# Swapping residues in a minibinder against a GHMP kinase domain

The starting design was a 66-residue minibinder modelled against a bacterial GHMP kinase C-terminal domain-containing protein. All structures and outcomes here came from computational prediction and assessment of the interface, not from measurement.

Target: MDQFAVMQGKKDHVIMLDCRSLEFRYFPLKMREYVLVLVNTGVKHSLASSEYNKRRQECDMGVSILKKYDDSINSLRDVSLNFIEAHKDEIPDVVYKRCTYVIEENIRLQNACEQLLNGDVYAFGQFMYGSHEGLRDKYEVSCPELDQLVEIAKSVEGVLGARMMGGGFGGCTINLIKKRQVELFKEFIKQKYTTPDGKEPQIYEVVIEDGTKQIA

Starting binder: DVVNEFPVDPDSFLLLIAIRVKVDGEPVRFQAPLFSPLVGRRRVRVRIDEDGNLVATVTDDDDDDD

Predicted starting complex, target first:
Amino acid sequence: MDQFAVMQGKKDHVIMLDCRSLEFRYFPLKMREYVLVLVNTGVKHSLASSEYNKRRQECDMGVSILKKYDDSINSLRDVSLNFIEAHKDEIPDVVYKRCTYVIEENIRLQNACEQLLNGDVYAFGQFMYGSHEGLRDKYEVSCPELDQLVEIAKSVEGVLGARMMGGGFGGCTINLIKKRQVELFKEFIKQKYTTPDGKEPQIYEVVIEDGTKQIA
Amino acid sequence: DVVNEFPVDPDSFLLLIAIRVKVDGEPVRFQAPLFSPLVGRRRVRVRIDEDGNLVATVTDDDDDDD
């Protein structure tokens, strides 16, 4: 039986979705001084689904192992960092790394939302960098092009955060930038990054949809 | 409108933004996950409907209902 949620986009807000309950909540991300910018690596997503099946299997193995020690565990959402660390020696190294990323990302997401409630967009941006580092180093779903674009973004004054967007193995980065620095950011990207086929990368400024206003 | 699909454990959280960009002169709407644990035996499919709302559905990986 399919379950679904309908969520209206809201100006200057992001949406936290609980995938278990399909309940959702808005969190403020005031975009008065900031903009989101996408940078296309020019790399296609060609093997992403097969690689995510492997990550799925590795995470399932971690849950299965941990469930032997706590029968209430049914998913990595039920596992604390302290608990998985206590059982590190019973878990294959790769499985431990994958599972730790998942647990950390759930925590990171909640901490980022708390910082949005505090109006701390800088801290939110730092959590975006942390998410990318986890995707790169622990989940291993990034690629050199995505990592290069994130490193360029870090070098630009006024970029608060950057990470790969979507499933990785190519595609785009999403970058949170002070509006006054957007043209400098675009210049740095074009100067320092070339797509695999030798072209300038496509760069898109984005607008957060407001579902209460219909788009004609 | 464009639908992004990604595998997500139904026991996970997502942080999403509904966005609009121009691609080749055409406005395209889609959602962008800002944080997601990217784990899934089942999928949460997030799309934008005709009214501009984000619609999330939970489906099995072998369920083909798009």

The binder's second strand paired backbone to backbone with target I15, L17, V207 and E209, laying F13, L15, I17 and I19 against largely hydrophobic surface. Its fifth strand paired with target Q3, A5 and M7. Binder F35 nestled among helix residues including target L109, F124, F127 and M128, and the following loop reached target Y52, V102 and Y139.

Each trial was made on, and compared with, the template: the best design up to that point.

## Strand pairing and salt bridges

Trial 1 made L54V and V55I in the fifth strand. L54 had paired with and leaned on target M7, while V55 rested on target V6. I'd call the pair neutral for predicted binding. Those contacts survived, and V54 also reached target I15. Both new residues are branched, hydrophobic and suited to strands, so they probably did much the same job.

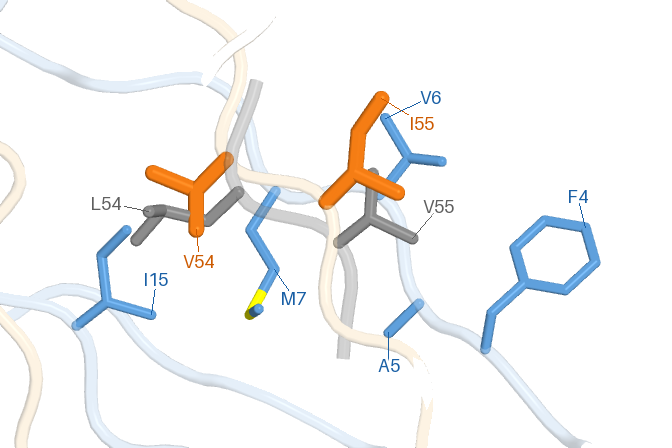
L54V and V55I near target V6, M7 and I15, with old side chains gray, new ones orange and target residues blue. In every panel, a dashed line is a polar contact in that particular model; the text goes by what most predictions agree on, which may be fewer bonds.

Trial 2 made A18P in the second strand, where alanine had formed a backbone hydrogen bond with target E209. The predicted call: no difference. Proline, which has no amide hydrogen, lost that bond and only grazed target G9, I15 and I208. The rest of the long strand pairing may have been enough to hold it.

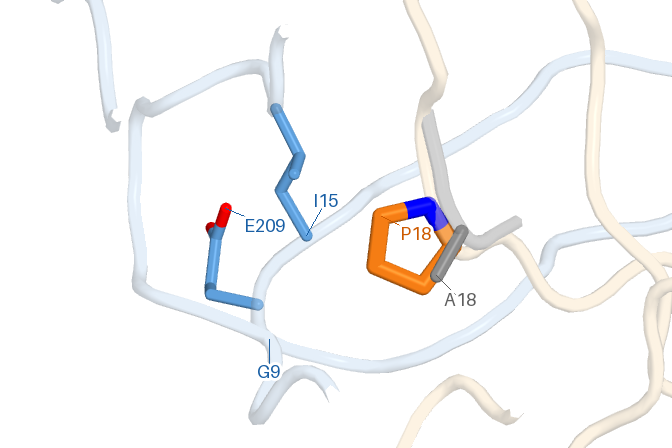
A18P with target G9, I15 and E209.

Trial 3 made the loop swap D11L. D11 had formed a salt bridge with target R20 and touched target S75 and R77. Relative to the template, D11L was predicted to bind about the same. The leucine could not be placed reliably, but since it cannot form a salt bridge, that charge pair seemed dispensable.

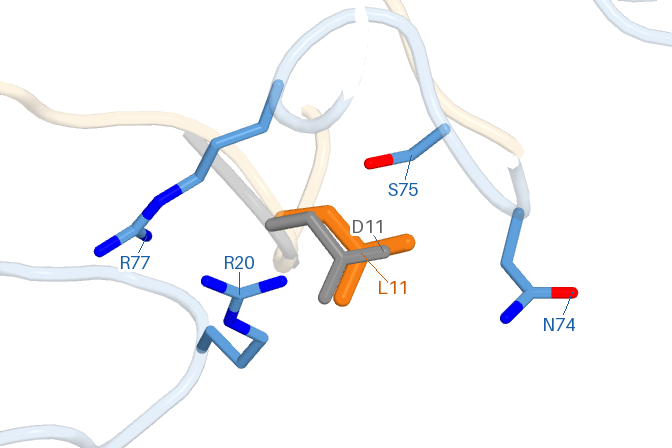
D11L with target R20, S75 and R77.

Trial 4 made R20L. The binder's R20 had paired with the backbone of target V207 and formed a salt bridge with target E209. Following the swap, the binder was expected to hold about as tightly as the template. The leucine's position was uncertain, leaving only the suggestion that this charge also mattered little.

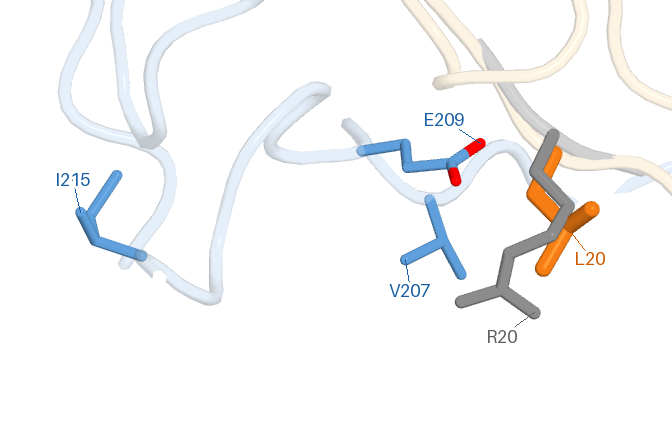
R20L with target V207, E209 and I215.

## The loops and their neighbouring strands

Trial 5 combined two loop swaps, D9N and G40Q. D9 had brushed target C19, and the backbone of G40 had hydrogen-bonded to target R56. I'd rate the combination neutral in the prediction. N9 still brushed C19, while Q40 lost the bond and merely skimmed R56. Binder R41 gained a salt bridge with target D60, so gains and losses may have cancelled.

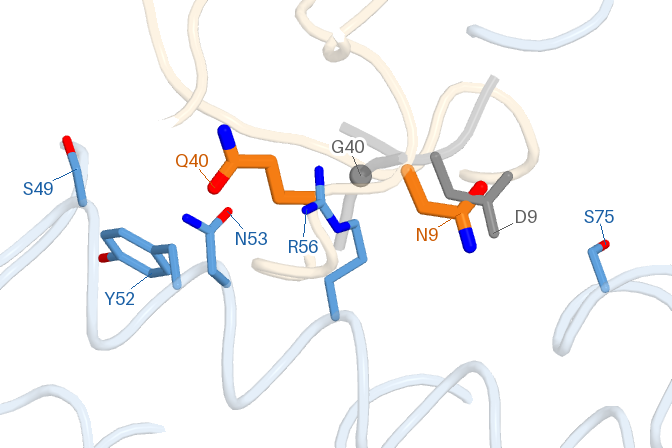
G40Q and D9N with target Y52, N53, R56 and S75.

Trial 6 made D9H and D63A. D9 had been at the edge of target C19, and D63, in the acidic tail, had sat near the like-charged target D2. The computed call: no difference. Neither new residue had a dependable modelled position. Removing a repulsion can help, but one involving a presumably mobile tail may have cost little to begin with.

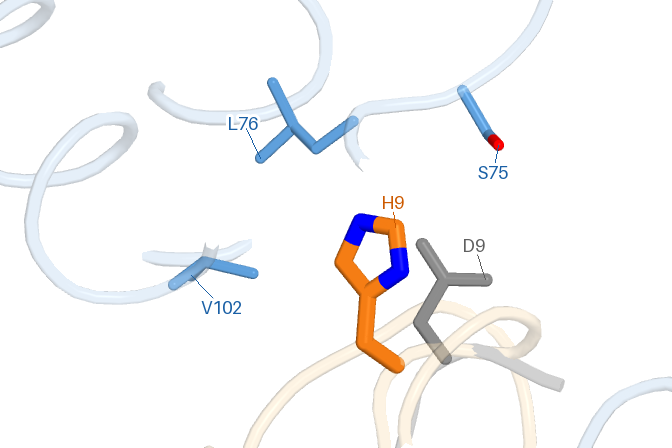
D9H with target S75, L76 and V102.

Trial 7 made R42A in the fourth strand, where the arginine had only just reached target R56. Compared with the template, the model suggested similar binding. The alanine made no lasting contact, and binder R41 again bridged to target D60. In this template, R42 apparently offered little to lose.

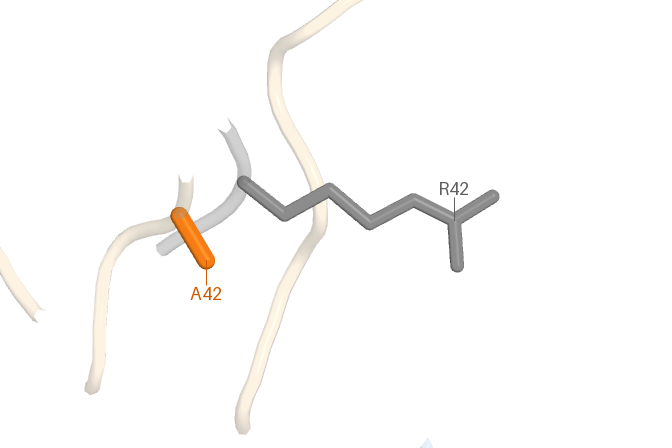
R42A, with no target residue close enough to be drawn.

Trial 8 made A18R and L38Q. A18 had paired with target E209, while L38 had lain against target Y52, its backbone bonded to target Y139. With these swaps, predicted binding stayed level. Those contacts remained, R18 added a hydrogen bond to the backbone of target D210, and Q38 added one to Y52. Such bonds may barely repay the cost of shedding water.

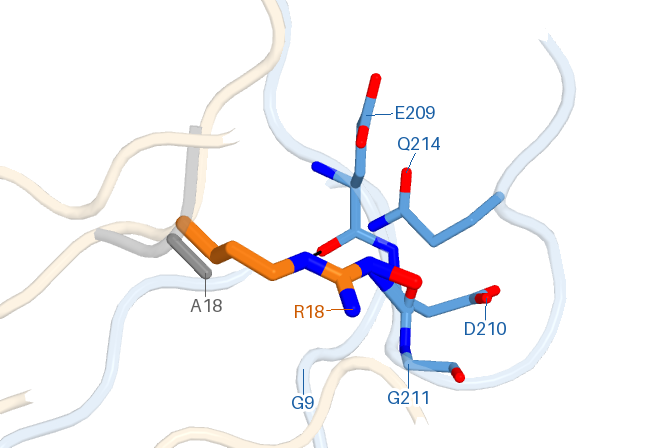
A18R with target E209, D210 and G211.

Trial 9 made S36A, just after F35. S36 had hydrogen-bonded through its backbone to target Y101 and E105. I'd call it neutral for modelled binding. A36 kept the bond to E105, though not to Y101. Because the contacts had come from the main chain, the serine hydroxyl was probably unnecessary.

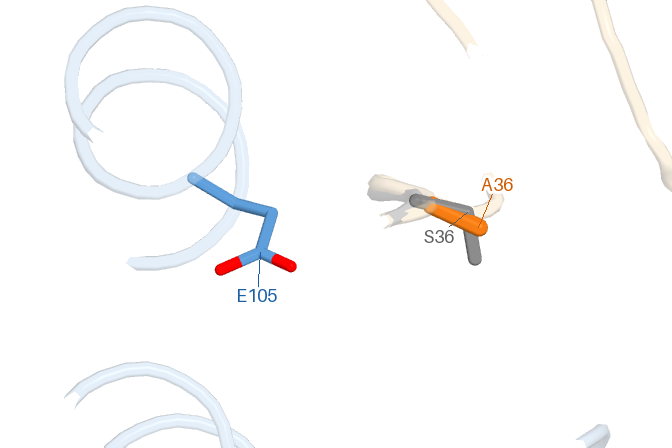
S36A with target E105.

## Around target R20 and the paired strands

Trial 10 made the loop swap P10E. The proline had formed a backbone hydrogen bond with target R20. The predicted call: better. E10 kept that bond and gained no new contact, so the contacts did not explain the improvement. Freeing the backbone from proline's ring, or placing an acid near an arginine, might have helped. P10E entered the template.

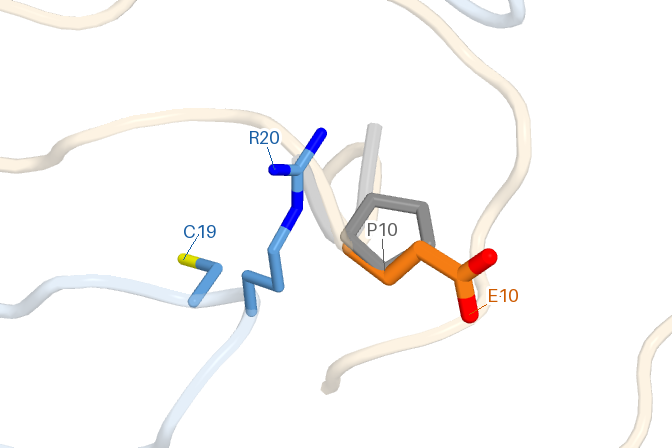
P10E with target C19 and R20.

Trial 11 made V55S, replacing the valine that rested on target V6. Against the new template, it was predicted to bind much the same. S55 touched target F4 instead, and binder G52 gained a backbone bond with target G9. With isoleucine and serine both tolerated, position 55 seemed undemanding.

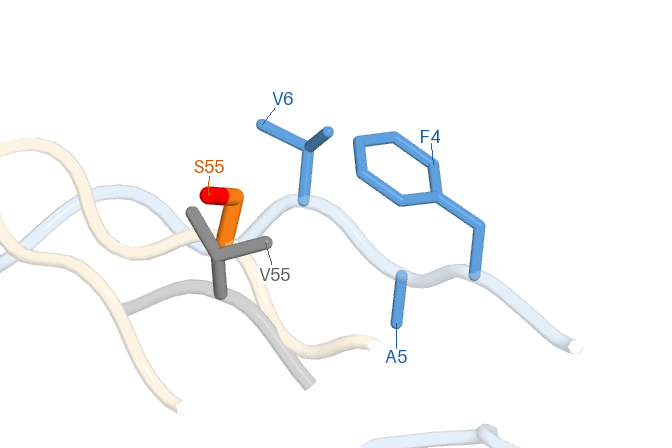
V55S with target F4, A5 and V6.

Trial 12 made L14A and N53R. L14 had paired with target L17, its side chain covering L17 and C19, while N53 had touched target V6 and Q8. After both swaps, the binder was expected to bind as tightly as the template. A14 kept only the backbone bond, and R53 grazed Q8. The strand pairing probably mattered more at position 14 than the leucine's bulk.

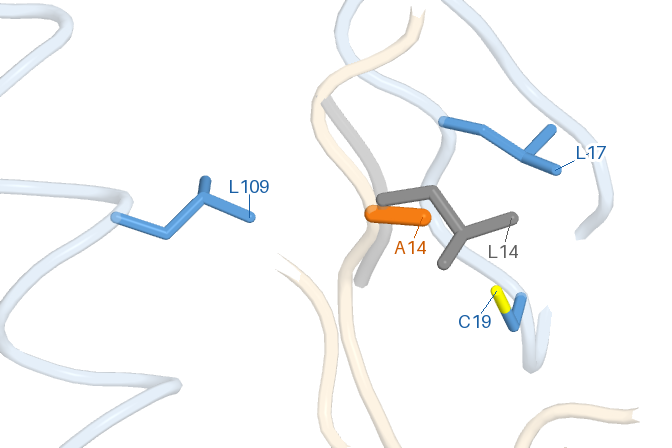
L14A with target L17, C19 and L109.

Trial 13 combined L14A with Q31F. L14 had again lain against target L17 and C19, whereas Q31, in the third strand, had made no consistent contact. I'd call this pair a large win for predicted binding. A14 retained its backbone bond, F31 settled against target Q8 and I15, and binder L16 gained contact with target M7.

An aromatic ring covering the hydrophobic I15 was the likeliest explanation, since L14A had brought no gain in trial 12. Q31F was never tried alone, however, and the swaps may have worked together. Both were carried forward.

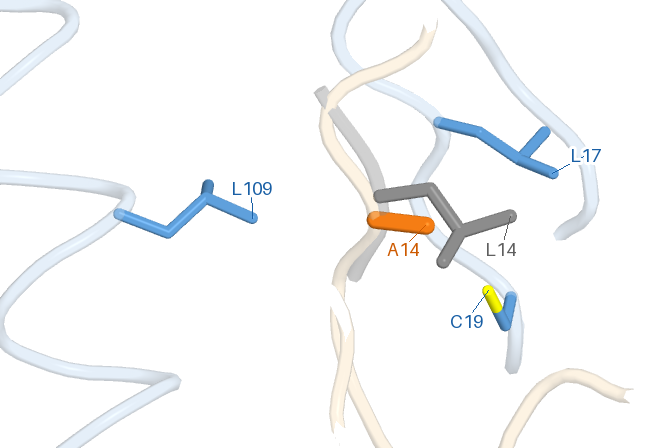
L14A with target L17, C19 and L109.

## The loop after F35 and the interface rim

Trial 14 made L38P and N53R. In this template, L38 had touched target L135, and N53 had skimmed target Q8. The computed call: better. P38 fitted against target Y101, L135 and Y139, while R53 made only glancing contact with target Q8, G211 and Q214. Proline sits well against aromatic rings and may have stiffened the loop. That made it the more plausible contributor, though no trial isolated it. Both swaps joined the template.

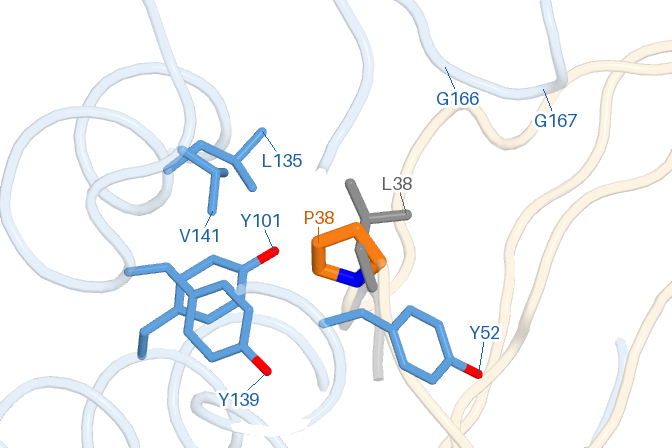
L38P with target Y101, L135 and Y139.

Trial 15 made D9L and V39D. D9 had lightly touched target C19 and V102, and V39 had been tucked among target Y52, R55, R56 and Y139. Relative to the template, the pair was predicted to bind far worse. L9 rested on V102, but D39 kept only Y52. Despite the nearby arginines, the site probably favored a nonpolar group against its tyrosine rings, where a carboxylate would be costly to bury. D9L could have shared the blame, and neither swap was kept.

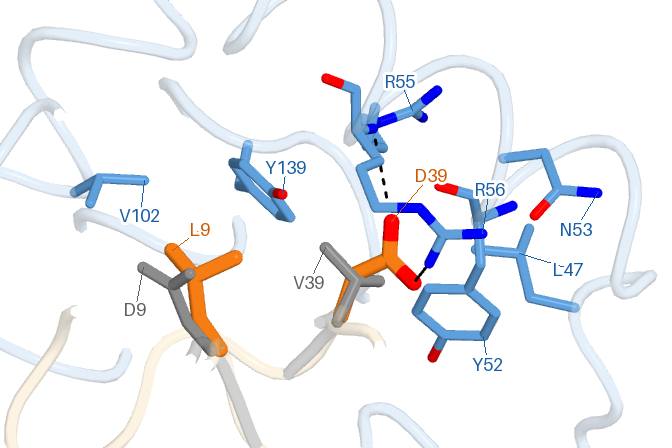
V39D and D9L with target Y52, R55, R56, V102 and Y139.

Trial 16 made D61G in the tail, where the aspartate had found no regular partner on the target. Following the swap, expected binding was essentially unchanged. Glycine found no partner either, consistent with a position outside the interface.

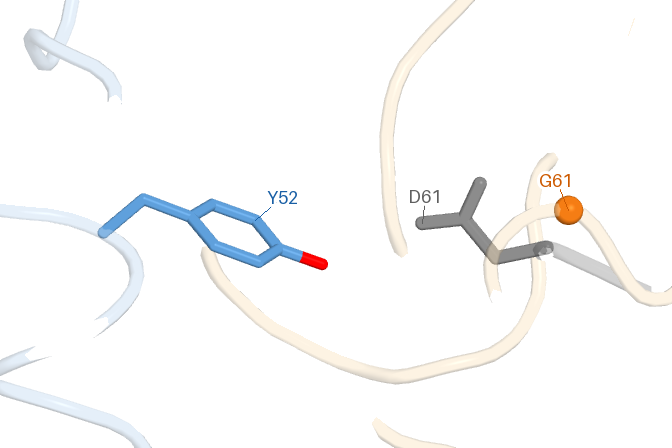
D61G with target Y52.

Trial 17 made D9P and R53K. D9 had grazed target C19 and V102, and R53 had grazed target Q8, G211 and Q214. I'd call the pair a loser for predicted binding. P9 still brushed C19, K53 no longer reached Q214, and binder R42 lost a hydrogen bond to the backbone of target R20. Proline may have strained the loop, but these small contact changes did not settle which swap was responsible. The template stood.

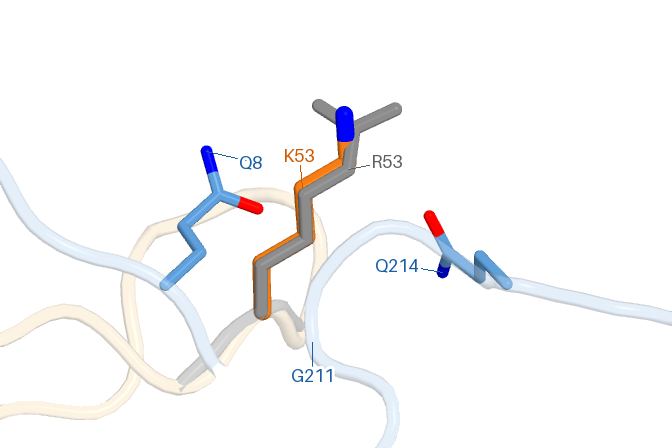
R53K with target Q8, G211 and Q214.

## The resulting interface

The best design came from trial 14 and carried P10E, L14A, Q31F, L38P and N53R. It was predicted to bind far better than the start, with a confidently modelled interface.

Final binder: DVVNEFPVDEDSFALLIAIRVKVDGEPVRFFAPLFSPPVGRRRVRVRIDEDGRLVATVTDDDDDDD

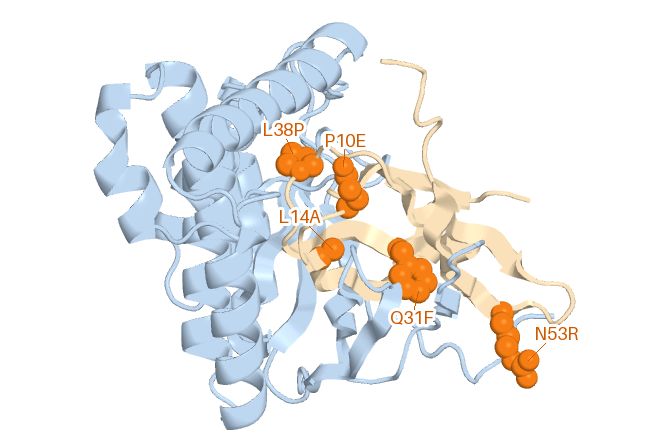
The final complex, with the target pale blue, the binder pale orange and side chains that differ from the start as orange spheres.

The predictions favored a binder that paired with the target's strands and covered its nonpolar surface. Binder F13, L15, I17, I19 and L34 supplied hydrophobic side chains, and F35 filled the site around target L109, F124, F127 and M128. These were never swapped, so their importance was inferred from contacts alone.

The favored design had an aromatic at binder position 31 over target I15, proline at 38 against target Y101 and Y139, and a compact hydrophobe at 39 beside target Y52. Glutamate was preferred to proline at 10. Alanine sufficed at 14, and arginine was retained at 53 without separate evidence of benefit.

Binder positions 18, 36 and 55 and the tested tail positions were tolerant, and neither the salt bridges from 11 and 20 nor extra polar bonds appeared decisive. The predictions argued against aspartate at 39 combined with leucine at 9, and against proline at 9 combined with lysine at 53. Of these, a charge among the tyrosines around position 39 looked the clearest thing to avoid.